The target is a DUF2249 domain-containing protein from Pseudomonadota.

Target sequence: MTPQDLRHLAPPKPMEIILDAAEQMRPGDSLAWVLPHHPTPLLPMLEKAGLLYRFELSGDGGVVLILSAGSKSREQERDKAKTVEEAECTGGT

Starting minibinder sequence: SNSSGELSALIQELLGDGKKLLKEDYEMSEENADEVVKLVKEKLKGEDDPNDVRVFLAVLKEVAREIMEKLAAAS

Structure prediction before any mutation:
């Protein structure tokens, strides 16, 4: 996967892009961006959204943020997955 | 009941994180970041699921953009 370079975008565009992606990510998704610095205040927000992050250096002074949604976590979703079968109109289709 | 739209401890923490993000990465003044936080709280209380983190992120992004556009138009 090739990270999208955001270093040429003026604030607040880089954060808008990352926040938009974070709100839409699904289990198994992984995205990466190049930033001019670590987005430190963003990181606890990503964790609270249930996302995993790590960093790499770009080799040219940038920071690569790699964000993944994990394979499936938990819970938040479990609230519906199990009862689908009885929702029944069941089987009709 | 809490139909007044009270916000969970998780969302309260996200509001604090969001304010830091607005100041550091959106480059907002303290005053403008406080206004965004105020509006996010108000909008979240009107949401069907105000304690969903994805809803929070969408609302924060929307309100921050609105405030940034307002600031650009005023200058």
């Amino acid at each position: 996967m090739t990270p999208q370079d955001l270093r040429h975008l003026a604030p607040p565009k880089p954060m808008e892009i990352i926040l938009d992606a974070a709100e839409q990510m699904r289990p198994g998704d992984s995205l990466a961006w190049v930033l001019p610095h670590h987005p430190t205040p963003l990181l606890p927000m990503l964790e609270k959204a249930g996302l995993l992050y790590r960093f790499e250096l770009s080799g040219d002074g940038g920071v690569v943020l790699i964000l993944s949604a994990g394979s499936k976590s938990r819970e938040q979703e479990r609230d519906k997955a199990k009862t689908v079968e009885e929702a029944e109109c069941t089987g009709g289709t | 009941s809490n139909s007044s739209g009270e916000l969970s401890a998780l969302i309260q923490e996200l509001l604090g994180d969001g304010k830091k993000l607005l100041k550091e990465d959106y480059e907002m003044s303290e005053e403008n970041a406080d206004e965004v936080v105020k509006l996010v709280k108000e909008k979240l209380k009107g949401e069907d699921d105000p304690n969903d983190v994805r809803v929070f992120l969408a609302v924060l992004k929307e309100v921050a953009r609105e405030i940034m556009e307002k600031l650009a138009a005023a200058s």

All structures and binding outcomes here are computed predictions, with no measurements behind them.

## Design 1: L57K

The predicted outcome for L57K, compared with the starting parent, is a large loss. Leu57, on binder helix 3, rests against target Glu23. Lysine might seem a natural partner for that acid, but the variant has no reliable pose, so contacts cannot explain the result. The site may be too enclosed for a charge.

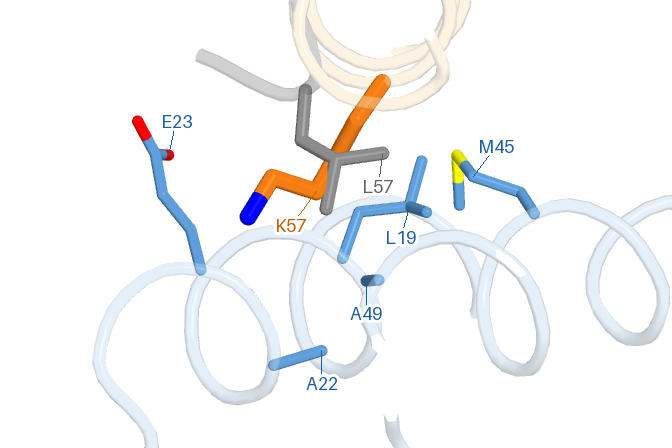
L57K near target Leu19, Glu23 and Met45, with the old side chain gray, the new one orange and target residues blue. Throughout, dashed lines are the polar contacts of just the one model drawn; some don't hold up in repeat predictions, and the text doesn't count them.

## Design 2: R54Q/L57V

Consider R54Q/L57V. Relative to the parent, predicted affinity is sharply lowered. Binder Arg54 hydrogen-bonds to the backbone of target Glu23 and Met25, whereas glutamine only grazes target Ala49. Valine at 57 meets target Leu19 instead of Glu23. Shortening both side chains may loosen helix 3, but their effects cannot be separated.

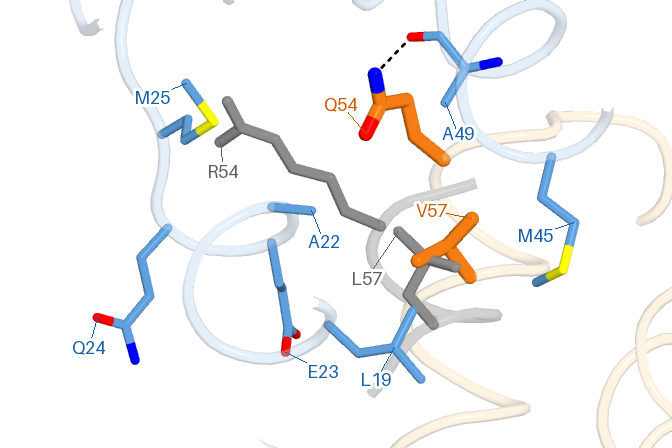
R54Q/L57V with target Leu19, Glu23, Met25 and Ala49.

## Design 3: D17Y/Y26L

After D17Y/Y26L, computed affinity is much lower than the parent's. Tyrosine at 17 still lies against target Pro44 and Met45 but cannot replace the aspartate's salt bridge to target Lys48. Leucine at 26 keeps target Pro12 and Met15 while exchanging Glu16 for Pro11. Either the missing charge or the missing ring at 26 could be responsible.

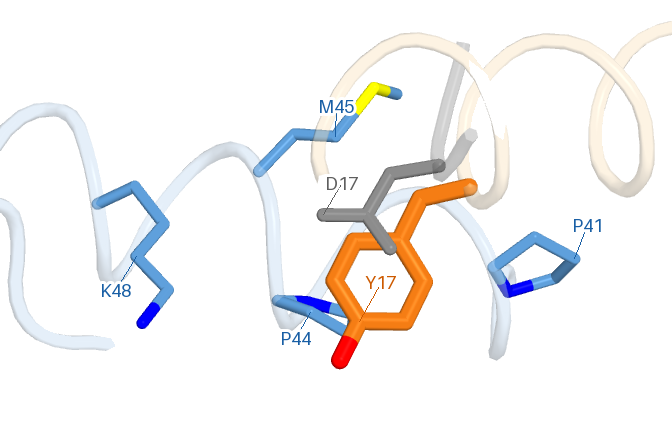
D17Y with target Pro44, Met45 and Lys48.

## Design 4: R54W

With R54W, the modelled complex stays about as strong as before, and the parent is retained. Tryptophan gives up the arginine's hydrogen bonds to the target backbone and spreads over target Ala22, Glu23, Ala49 and Leu51. Broader nonpolar contact apparently compensates for the lost polar bonds.

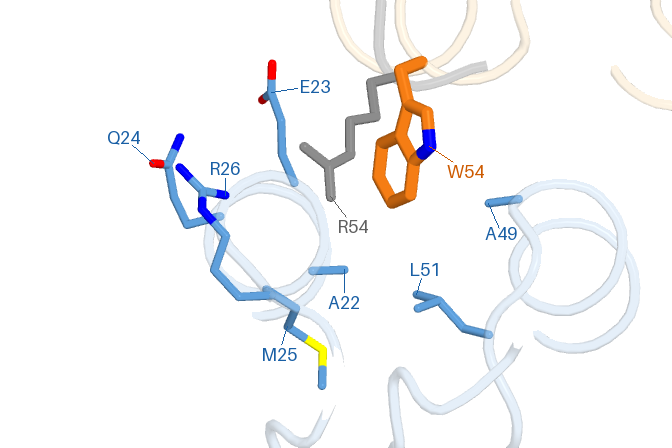
R54W with target Ala22, Glu23, Ala49 and Leu51.

## Design 5: Y26W

The Y26W variant is predicted to be a far worse binder than the parent. Tyr26, at the end of binder helix 1, fits against target Pro12, Met15 and Glu16. The variant cannot be placed on the target with confidence, leaving its contacts unknown. The larger indole may not fit where the phenol does.

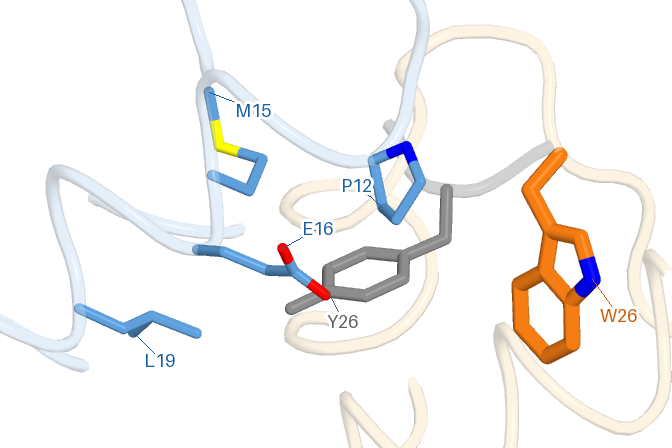
Y26W laid onto the parent's pose, with target Pro12, Met15 and Glu16.

## Design 6: D25E

The predicted outcome for D25E, measured against the parent's, is a gain. Asp25, on binder helix 1, touches target Met15. Glutamate preserves that contact and adds a hydrogen bond to target His37, although binder Lys20 leaves target Pro41. Since the charge is unchanged, the benefit probably comes from the reach of an extra methylene. This design becomes the parent.

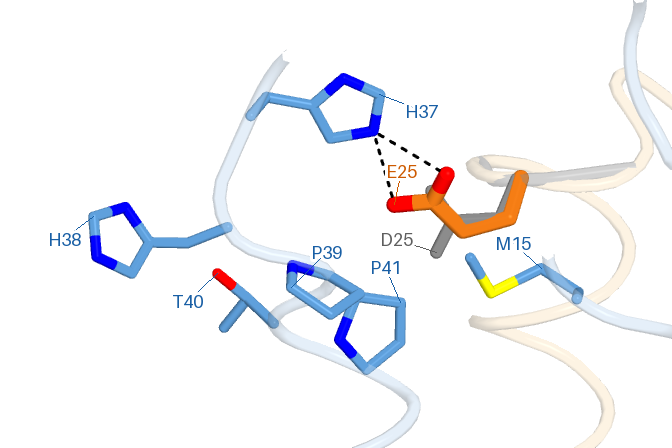
D25E, with the old binder laid onto the new pose, beside target Met15 and His37.

## Design 7: L21F/E25F

Consider L21F/E25F. Relative to the new parent, expected affinity is greatly lowered. Binder Leu21 occupies a hydrophobic patch formed by target Met15, Pro41, Leu42 and Met45; phenylalanine keeps these partners and adds Leu19. The ring at 25 meets target Met15, Pro39 and Pro41 but forfeits the His37 hydrogen bond. That is a plausible cause, though the pair alone cannot establish it.

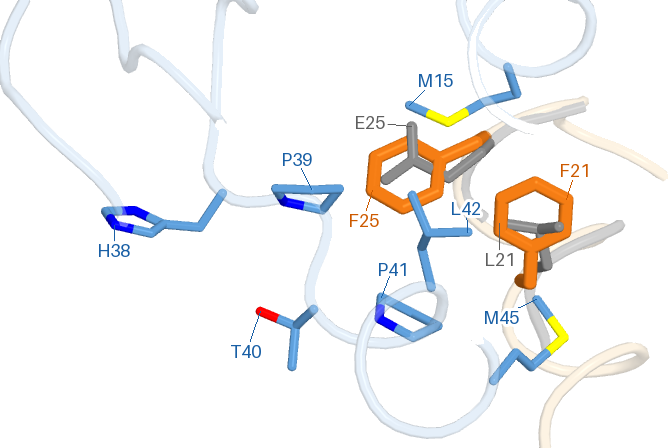
L21F/E25F with target Met15, Pro39, Pro41, Leu42 and Met45.

## Design 8: L21S

After L21S, predicted affinity is far lower. Serine retains only target Pro41, losing the leucine's contacts with Met15, Leu42 and Met45. A small polar side chain probably leaves this greasy patch poorly covered. A new hydrogen bond from binder Arg54 to the backbone of target Ala49 does not make up the difference.

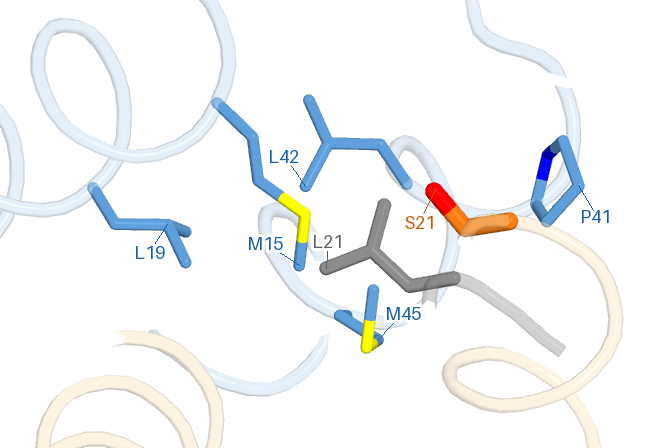
L21S with target Met15, Pro41, Leu42 and Met45.

## Design 9: L21F/I67K

With L21F/I67K, the computed complex holds about as well as before, and neither mutation is kept. Binder Phe21 again adds target Leu19 to the leucine's partners, while position 67 on helix 3 has no stable target contact with either side chain. Phenylalanine thus seems acceptable at 21, which points to E25F as the likelier liability in design 7.

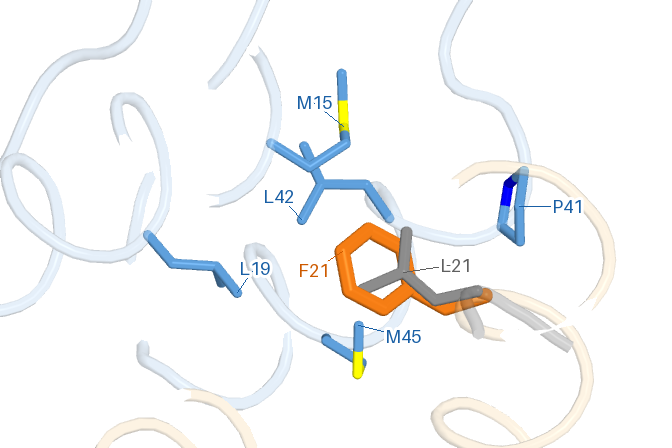
L21F with target Met15, Leu19, Pro41, Leu42 and Met45.

## Design 10: D17K/D48S

The modelled outcome for D17K/D48S, with the parent as reference, is a loss. Lysine at 17 keeps target Pro44 but loses Met45 and the Lys48 salt bridge, and binder Glu13 also parts from that target lysine. Binder position 48, in a loop, makes no lasting target contact before or after. Repulsion between the lysines is a reasonable explanation, although D17K is not tested alone.

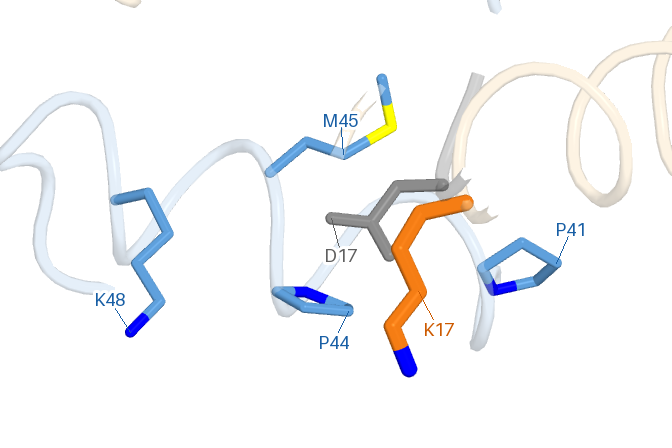
D17K with target Pro44, Met45 and Lys48.

## Design 11: V37I/D49R

Consider V37I/D49R. Relative to the parent, predicted affinity is raised. Binder position 37 lies in helix 2 and position 49 in a loop, and neither engages the target consistently before or after, so contacts do not explain the gain. Better internal packing or a more favorable overall charge might contribute. Both mutations join D25E in the new parent.

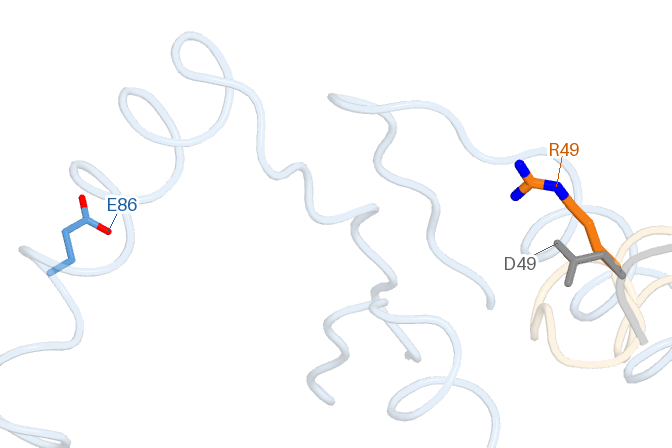
D49R with target Glu86.

## Design 12: L21F/R54I

After L21F/R54I, computed affinity is about the same, and the parent stands. Binder Phe21 once more extends to target Leu19. Arg54, which in this parent hydrogen-bonds to the backbone of target Ala22 and Met25, gives way to an isoleucine resting on target Glu23. Those bonds again appear dispensable, at least where nonpolar contact is added.

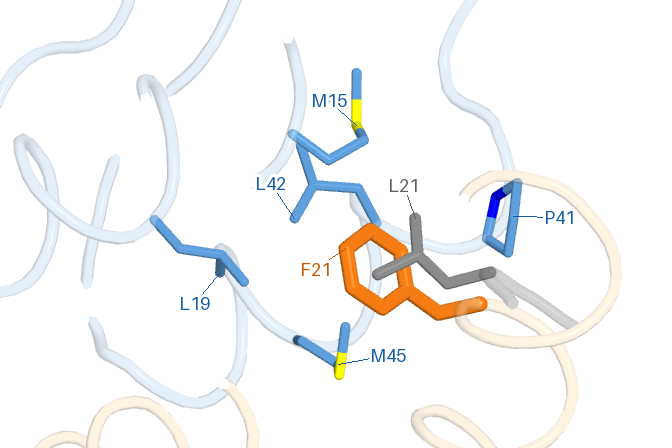
L21F amid target Met15, Leu19, Pro41, Leu42 and Met45.

## Design 13: E42A

The E42A variant looks, in prediction, neither better nor worse than the parent, and is not carried forward. Neither glutamate nor alanine at this site on binder helix 2 has a steady target partner, so removing the charge presumably leaves the interface undisturbed.

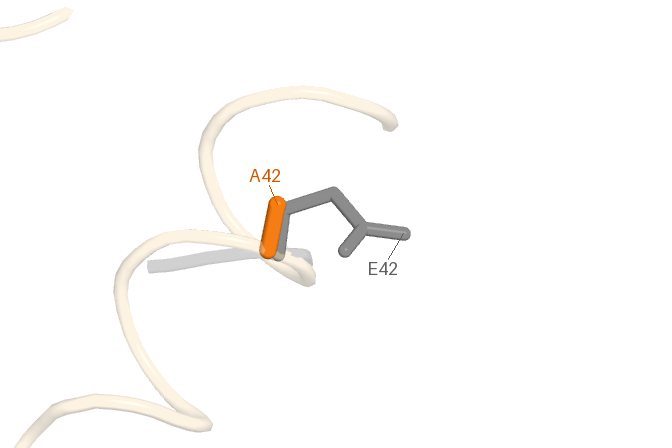
E42A, with no target residue close enough to be drawn.

## Design 14: E27R/K61R

The predicted outcome for E27R/K61R against the parent is a wash, and neither mutation is adopted. Binder loop residue 27 touches target Pro11 with either charge. On helix 3, arginine at 61 preserves the lysine's salt bridges to target Asp20 and Glu23 and adds contact with Leu19. The acidic pair seems to accept either cation.

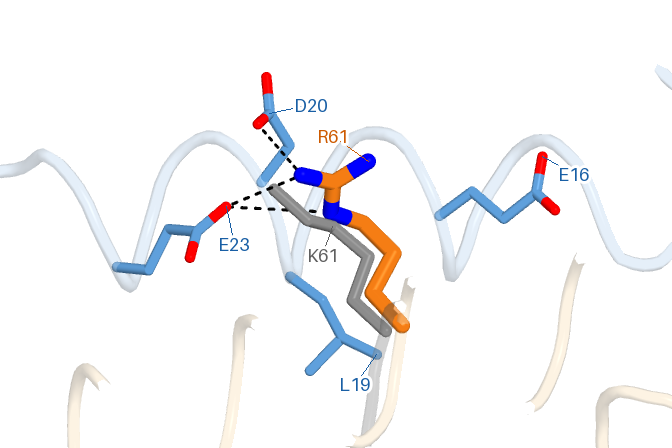
K61R with target Leu19, Asp20 and Glu23.

## Design 15: L21W/E24V

Consider L21W/E24V. Modelled affinity falls far below the parent's. Tryptophan at 21 keeps target Met15, Pro41 and Met45 but loses Leu42, while valine at 24 touches target Pro41 as glutamate does. Nearby, binder Glu25, Tyr26 and Glu27 lose target Met15, Glu16 and Pro11, respectively. An oversized indole may displace the end of helix 1, though E24V could share the responsibility.

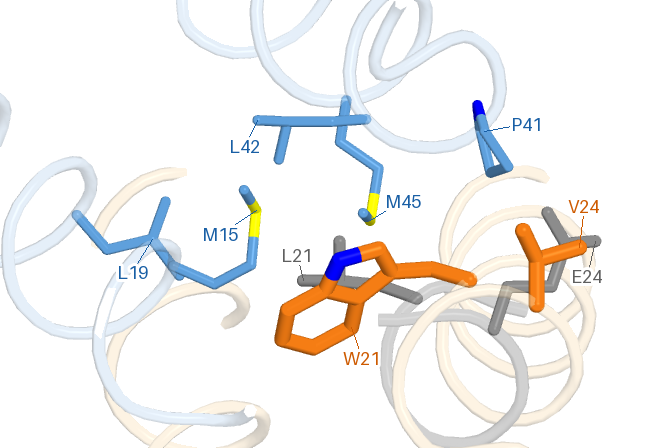
L21W/E24V with target Met15, Pro41, Leu42 and Met45.

## Design 16: K38A

After K38A, expected affinity is essentially unchanged, and the parent remains. This site on binder helix 2 forms no persistent target contact as lysine or alanine, which suggests that its charge contributes little to recognition.

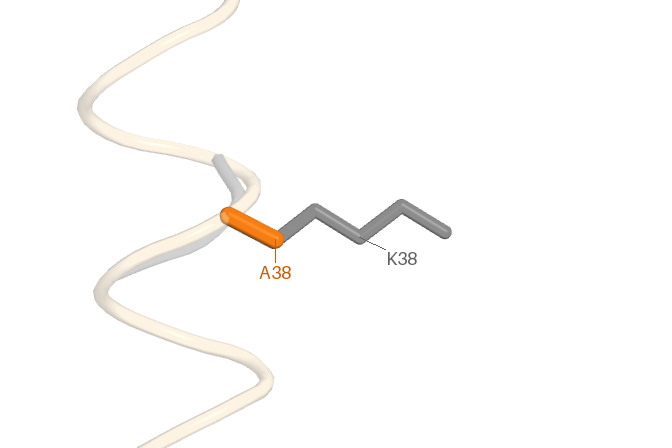
K38A, with no target residue near enough to show.

## Design 17: L14F/D17N

Owing to L14F/D17N, the predicted complex weakens greatly. On binder helix 1, phenylalanine at 14 keeps target Lys48 but loses Met45. Asparagine at 17 retains target Pro44 and Met45 without the Lys48 salt bridge. Binder Leu10 and Leu21 also lose target Lys48 and Met45, respectively. Disturbed packing and the missing charge may both matter.

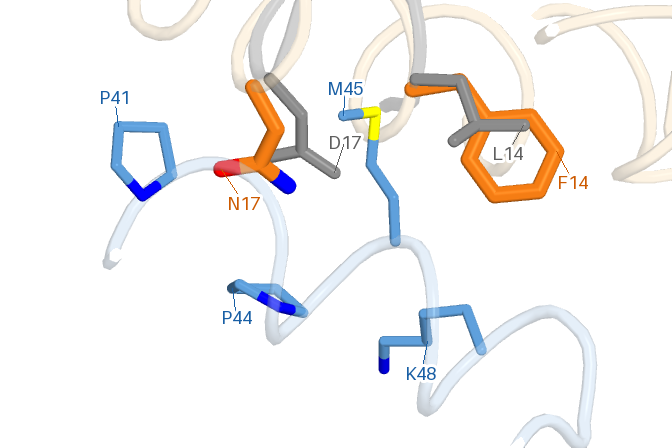
L14F/D17N with target Pro44, Met45 and Lys48.

## What the target favors

The best design overall is design 11, carrying D25E/V37I/D49R. It is predicted to bind far better than the starting minibinder, and its interface is modelled with confidence.

Final sequence: SNSSGELSALIQELLGDGKKLLKEEYEMSEENADEVIKLVKEKLKGEDRPNDVRVFLAVLKEVAREIMEKLAAAS

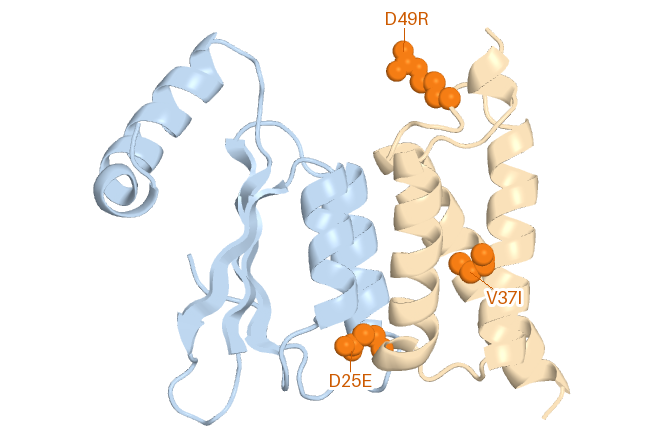
The final complex, with the target pale blue, the binder pale orange and the D25E/V37I/D49R side chains as orange spheres.

The predictions favor an interface carried by binder helices 1 and 3, with a hydrophobic center and polar partners around it. On helix 1, position 21 suits leucine or phenylalanine against target Met15, Pro41, Leu42 and Met45, with binder Leu14 also covering that last methionine. Glutamate is preferred to aspartate at 25, where it reaches target His37, and tyrosine suits 26, beside target Pro12, Met15 and Glu16. Binder Glu13 and Asp17 pair with target Lys48. Every design that removes the acid at 17 fares worse, though each carries another mutation.

On helix 3, the predictions favor lysine or arginine at 61, opposite target Asp20 and Glu23. Position 54 accepts arginine bonding to the target backbone, tryptophan, or isoleucine in the company of L21F. Leucine is best retained at 57, although it has no steady target contact in the final model. Binder Ile37 and Arg49 are favored as a pair for reasons the contacts do not reveal, while alanine at 38 or 42 makes little difference.

The predictions argue against serine at 21, tryptophan at 26 and lysine at 57. Paired mutations also cast doubt on tryptophan at 21 and phenylalanine at 14 or 25. Across these designs, added bulk brings no predicted gain, and matching a side chain's reach and chemistry to its partner appears to matter more.